# Fitting a helical minibinder to a sugar transporter's EIIA component

A histidine sits in a loop of this target, on a surface it shares with tyrosines, arginines and a helix bearing a methionine. The protein is the EIIA 2 component of a phosphoenolpyruvate-dependent sugar PTS family porter from Coriobacteriales, and its partner here is a 67-residue minibinder. All the structures and outcomes below are model predictions, with no experiment behind them.

Target sequence: MNAMAEVLKRENVQIVDACQDWKDAVHVAVQPLVDQGYVTAGYIDGIISNAEEYGPYFVIAPELALLHARPEQGVIRRQLAVSVVRAGIVFKEGAQPVHLLVTLAATDPDGHIEAMRTLATMFSDPASIRAIIDAKTPDEIYELFTRDI

Starting binder: MTREERIEKYREFREELLEKAEKVDPKAVKKGRNLEKKAESKPGVDEWFILDAVIGGILGALLAARR

The binder's first helix lies along the target's Pro109 to Arg117. Its third helix runs from the target's Tyr54 and Arg70, past His68 and Met116, to Ser124. Each round makes substitutions in the binder, starting from the best design so far and being compared with it.

## The charged rim

Round 1: what happens on changing arginine 6 to serine and aspartate 46 to glutamate?

Prediction: the pair strongly destabilizes the complex, and no reliable binding arrangement emerges. In the starting design, Arg6 forms a salt bridge with target Glu72 and rests on Pro109, while Asp46 pairs with target Arg70. Serine gives up charge and reach, and glutamate moves its charge farther out. Either could be responsible.

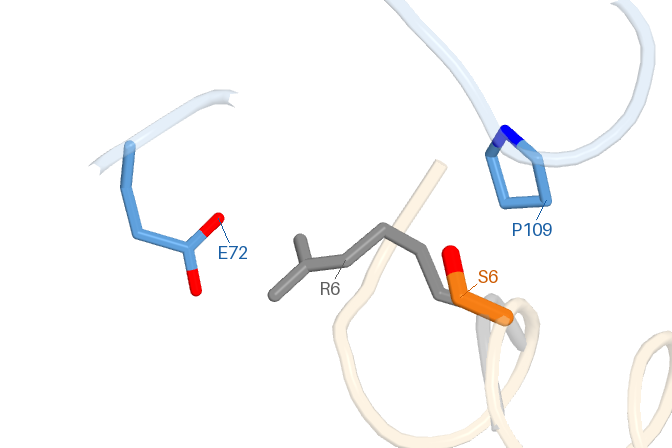
Arginine 6 to serine, laid onto the earlier pose near Glu72 and Pro109, with the old side chain gray, the new one orange and target residues blue. Each close-up shows one of several predicted models, with close polar atoms joined by dashes; a bond that most other predictions lack is treated as absent in the text.

## The two contact helices

Round 2: how about glycine 56 to asparagine and glycine 60 to asparagine?

Prediction: the complex is stabilized, and both are kept. The glycines made little or no contact. Now Asn56 hydrogen-bonds to the backbone of target Tyr57, Asn60 does so to that of Val59, and both lie against target Ile60, with which Asn60 also shares a backbone hydrogen bond. Small amides seem well suited to this loop's available backbone.

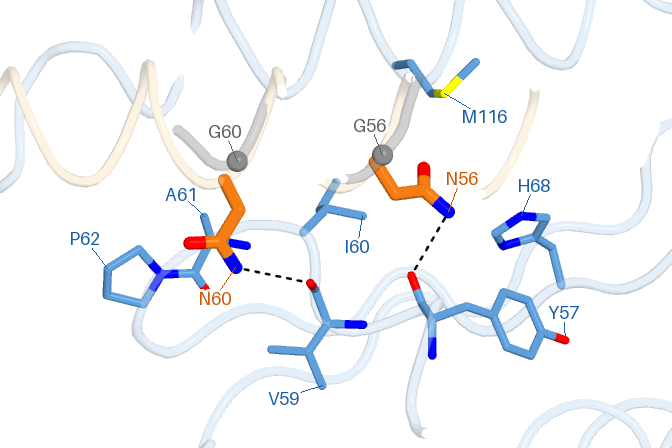
Glycines 56 and 60 to asparagine, beside target Tyr57, Val59 and Ile60.

Round 3: what about phenylalanine 13 to tyrosine with alanine 64 to serine?

Prediction: these stabilize the complex and carry forward. Tyr13 covers target Ile113, Met116 and Arg117, as phenylalanine did, and Ser64 still meets target Pro62. Each adds a hydroxyl, but the unchanged contacts do not explain the gain.

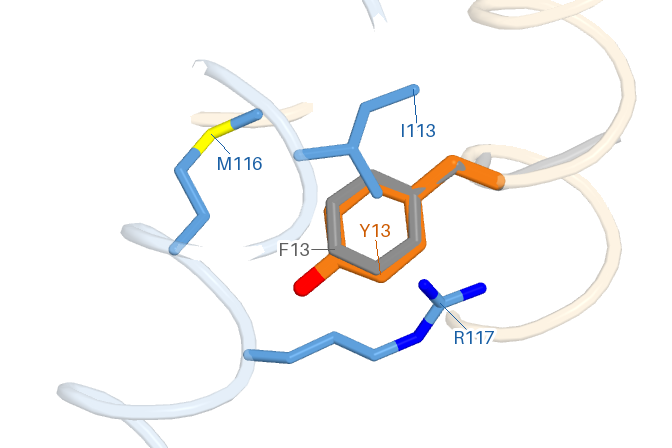
Phenylalanine 13 to tyrosine, against target Ile113, Met116 and Arg117.

Round 4: what comes of alanine 53 to isoleucine and arginine 67 to glutamine?

Prediction: a more stable complex, so both stay. Ile53 reaches target Tyr54 and Tyr57, where alanine had no lasting contact, and neighbouring binder Ile50 also gains Tyr54. Gln67 settles against target Pro62 and Pro126, whereas arginine only grazed the latter. Better coverage of these nonpolar rings plausibly helps at either end.

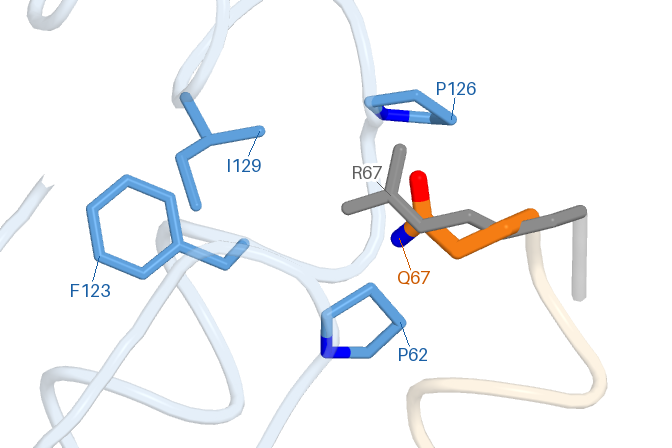
Arginine 67 to glutamine, near target Pro62 and Pro126.

Round 5: and isoleucine 53 to tryptophan with leucine 63 to tryptophan?

Prediction: the complex is greatly destabilized. Trp53 keeps target Tyr57 but loses Tyr54. Trp63 trades target Ala120 for Pro62 and a hydrogen bond to the Phe123 backbone. Binder Phe49, Ile50 and Asn56 also lose contacts, suggesting that the added bulk unseats the helix.

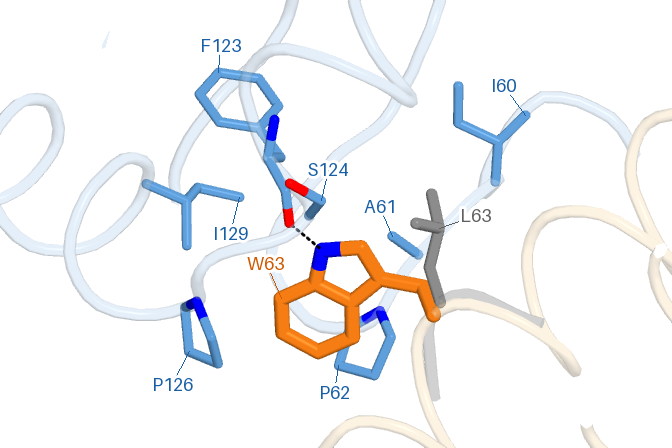
Leucine 63 to tryptophan, near target Ala61, Pro62 and Phe123.

Round 6: what follows from tyrosine 13 to leucine and asparagine 56 to phenylalanine?

Prediction: severe destabilization, with no dependable placement of the binder. Leucine may cover less of target Ile113, Met116 and Arg117 than tyrosine does, while phenylalanine puts a large nonpolar ring where a small amide met target Tyr57 and Ile60. Their effects cannot be separated.

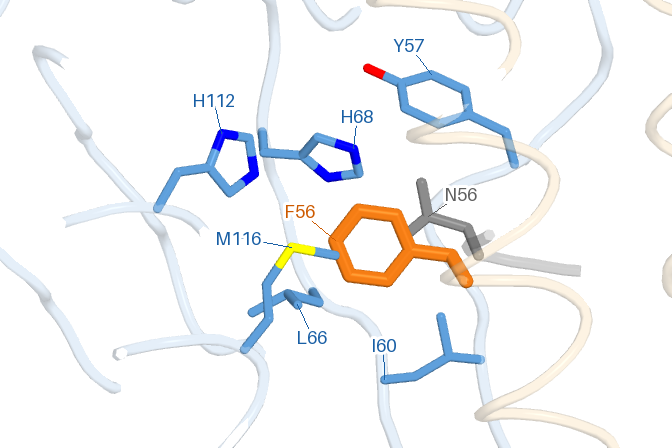
Asparagine 56 to phenylalanine, near target Tyr57, Ile60 and His68.

Round 7: what does isoleucine 58 to leucine do?

Prediction: it stabilizes the complex and is kept. Neither side chain holds a contact with the target, so the interface offers no explanation. Leucine generally suits helices better than isoleucine, and it may help the binder hold its shape.

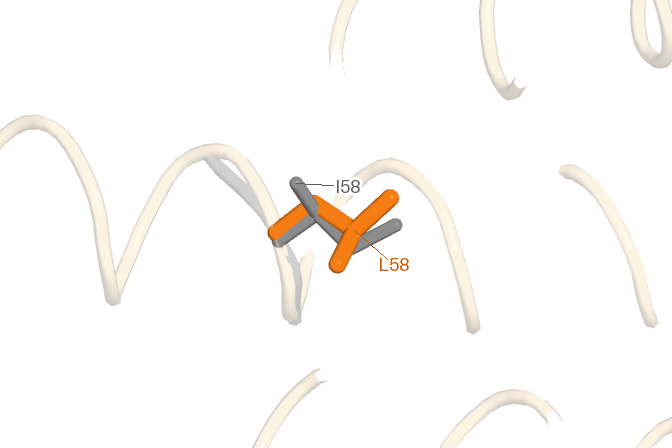
Isoleucine 58 to leucine, with no target residue close enough to draw.

Round 8: how do tyrosine 13 to leucine, aspartate 52 to isoleucine and serine 64 to alanine fare?

Prediction: together they sharply destabilize the complex. The binder shifts, and all three positions come away from the target. Asp52 had hydrogen-bonded to target His68, which isoleucine's side chain cannot do. That is one plausible cause, alongside the loss of the Tyr13 ring.

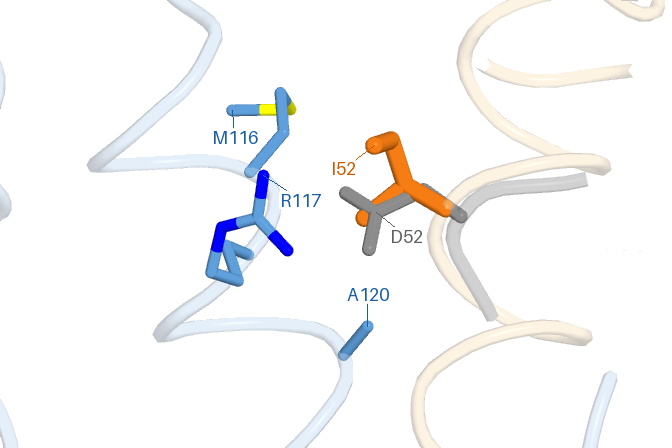
Aspartate 52 to isoleucine, with the old binder laid onto the new pose near target Met116, Arg117 and Ala120.

## The edges and the tyrosine patch

Round 9: what about glycine 32 to valine with aspartate 46 to serine?

Prediction: stability falls steeply. Ser46 only brushes target Arg70, where aspartate formed a salt bridge, and other contacts rearrange. Position 32, in the second helix, stays clear of the target, but a valine there could disturb the binder's own packing.

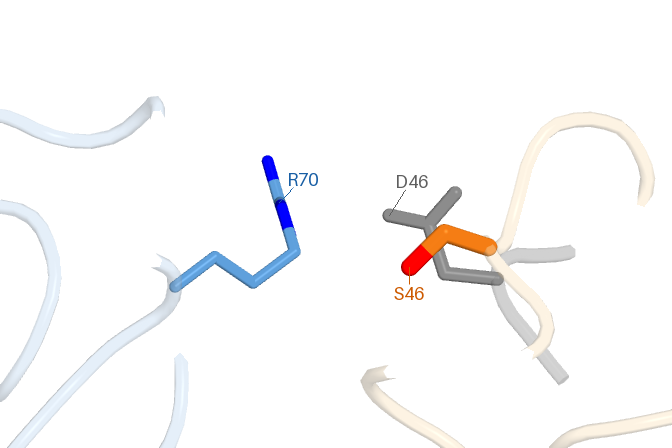
Aspartate 46 to serine, beside target Arg70.

Round 10: what is the effect of alanine 61 to leucine and arginine 66 to alanine?

Prediction: they destabilize the complex. Ala66 gives up arginine's hydrogen bond to the backbone of target Ser124, although binder Gln67 gains one to the Phe123 backbone. Position 61 makes no lasting target contact before or after, so any effect of leucine is probably indirect.

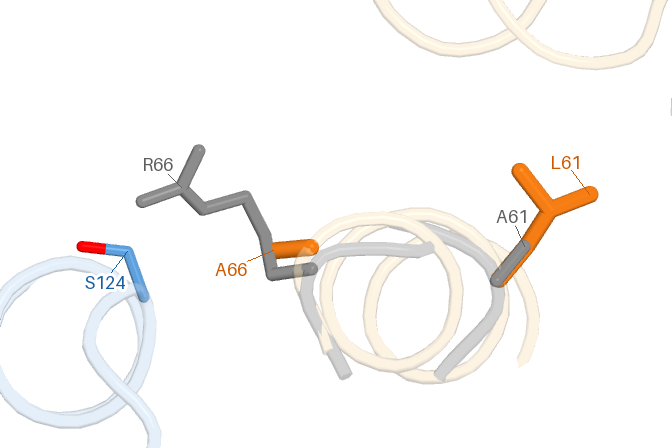
Arginine 66 to alanine and alanine 61 to leucine, with target Ser124.

Round 11: what if the only substitution is isoleucine 50 to methionine?

Prediction: the complex becomes less stable. Ile50 rests on target Tyr54, and Met50 does not hold that contact. Both are hydrophobic, so the compact, branched shape of isoleucine seems to fit the ring better than a flexible chain.

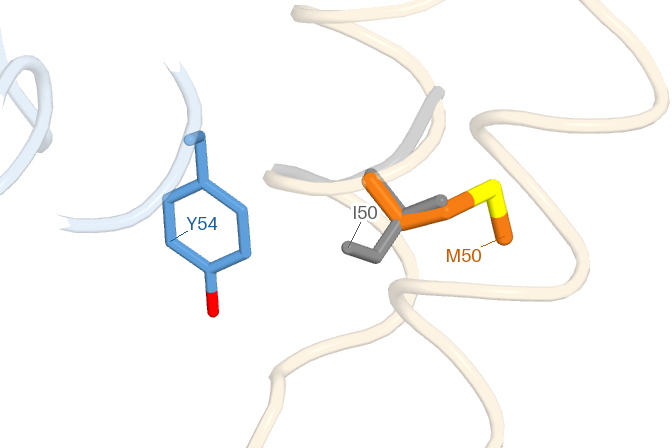
Isoleucine 50 to methionine, beside target Tyr54.

Round 12: how about arginine 6 to alanine and leucine 63 to serine?

Prediction: a large loss of stability. Ala6 keeps target Pro109 but cannot pair with Glu72. Ser63 keeps target Ala61 but no longer reaches Ala120, and binder Lys9 loses packing too. With round 5, this hints that position 63 suits a medium-sized hydrophobic residue, though neither round isolates it.

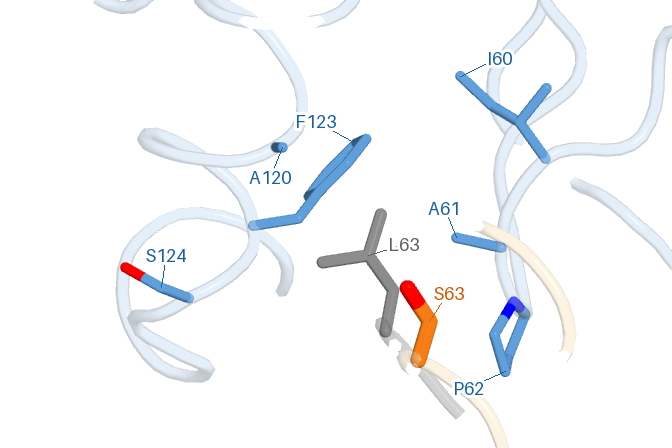
Leucine 63 to serine, near target Ala61 and Ala120.

## Along the third helix

Round 13: what happens with aspartate 52 to leucine and asparagine 56 to leucine?

Prediction: the complex is heavily destabilized, and the binder finds no credible position. The substitutions remove the hydrogen bond to target His68 and the amide beside target Tyr57. As in rounds 6 and 8, this stretch appears to prefer small polar side chains.

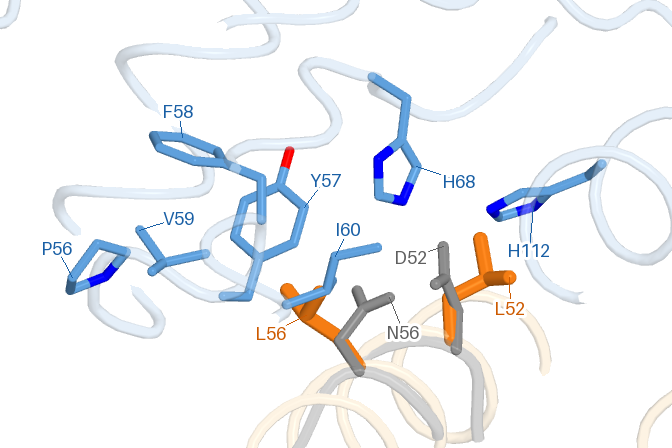
Aspartate 52 and asparagine 56 to leucine, laid onto the earlier pose near target Tyr57, Ile60 and His68.

Round 14: what comes of alanine 39 to valine with arginine 66 to alanine?

Prediction: stability is essentially unchanged, and neither is adopted. Position 39 stays off the target, and Ala66 touches target Ser124 without the hydrogen bond. That bond looks dispensable, which shifts suspicion in round 10 toward Leu61.

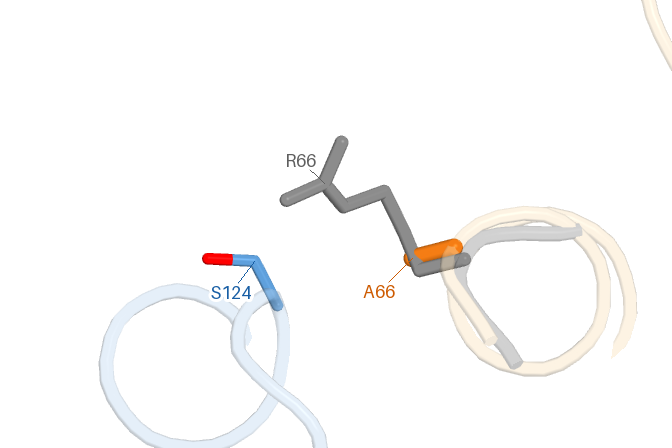
Arginine 66 to alanine, beside target Ser124.

Round 15: and isoleucine 53 to valine with asparagine 60 to valine?

Prediction: these destabilize the complex. The shorter Val53 loses target Tyr54 and only skims Tyr57. Val60 retains its packing and backbone bond with target Ile60 but loses the bond to Val59. Binder Trp48, Phe49 and Ile50 shed contacts as well, suggesting a loosened helix.

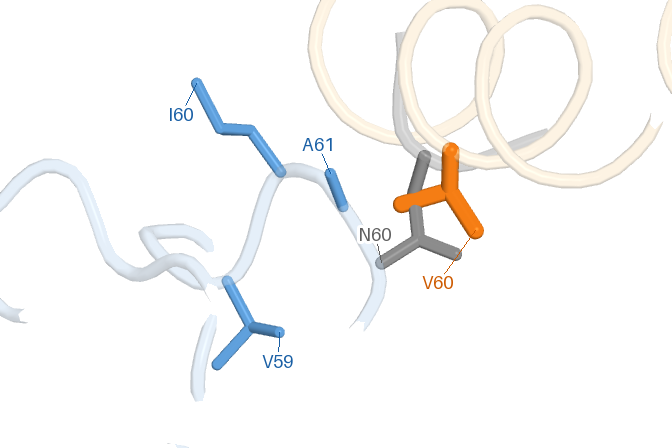
Asparagine 60 to valine, near target Val59, Ile60 and Ala61.

## Around the target's Arg70

Round 16: how do aspartate 46 to tyrosine and phenylalanine 49 to isoleucine fare?

Prediction: they destabilize the complex drastically, leaving no trustworthy docked structure. Phe49 had spanned target Asn50, Tyr54, Tyr57 and Arg70, a patch that isoleucine may be too small to cover. Tyr46 also replaces a salt bridge partner with a bulky ring.

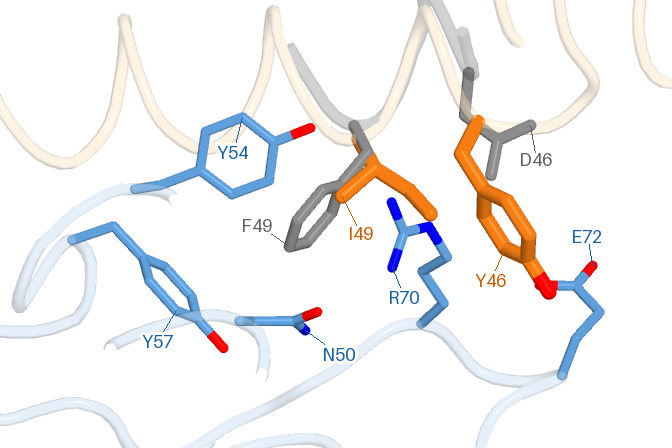
Phenylalanine 49 to isoleucine and aspartate 46 to tyrosine, laid onto the earlier pose near target Tyr54, Tyr57 and Arg70.

Round 17: what about aspartate 46 to serine, tryptophan 48 to glutamate and arginine 66 to alanine?

Prediction: the trio stabilizes the complex and is kept. Ser46 loses the salt bridge to target Arg70, Glu48 leaves Arg70 and Pro71 to graze Pro109, and Ala66 only skims Ser124 and Pro126. Binder Arg6 also loses its bridge to target Glu72. These losses do not explain the gain, but they suggest that both bridges are optional and that Val32 may have been the problem in round 9.

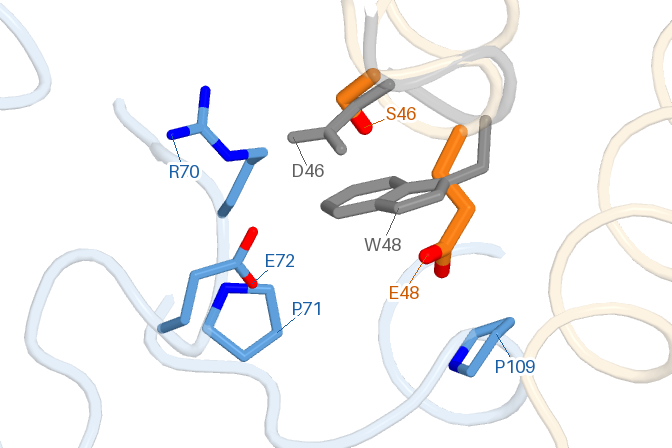
Tryptophan 48 to glutamate and aspartate 46 to serine, near target Arg70, Pro71, Glu72 and Pro109.

## What this target wants

The best design overall combines rounds 2, 3, 4, 7 and 17. It is predicted to form a much more stable complex than the starting binder, with a confidently modelled interface.

Final binder: MTREERIEKYREYREELLEKAEKVDPKAVKKGRNLEKKAESKPGVSEEFILDIVINGLLNALLSAAQ

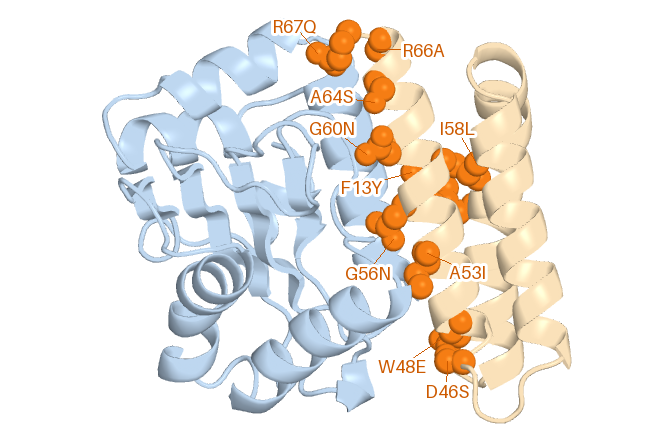
The final complex, with the target pale blue, the binder pale orange and side chains that differ from the start shown as orange spheres.

The predictions favor a third helix with a polar middle between hydrophobic contacts. At one end, binder Phe49, Ile50 and Ile53 cover the patch around target Tyr54 and Tyr57. In the middle, Asp52 hydrogen-bonds to target His68, while Asn56 and Asn60 fit the loop from Tyr57 to Ile60. Farther along, Leu63 meets target Ala61 and Ala120, and Ser64 and Gln67 lie against the prolines. Leucine is preferred at 58, away from the target.

On the first helix, the favored design keeps aromatic Tyr10 and Tyr13 over the target's His112 to Arg117. Binder Lys9 and Glu16 pair with target Asp110 and Arg117, though these pairs are never varied directly.

The predictions argue against hydrophobic replacements at 52, 56 and 60, tryptophan at 53 and 63, methionine at 50, and smaller side chains at 6, 13, 49, 53 and 63. Only the warning at 50 rests on a single substitution, so the others are less certain. The salt bridges to target Arg70 and Glu72 and the hydrogen bond to Ser124 appear expendable.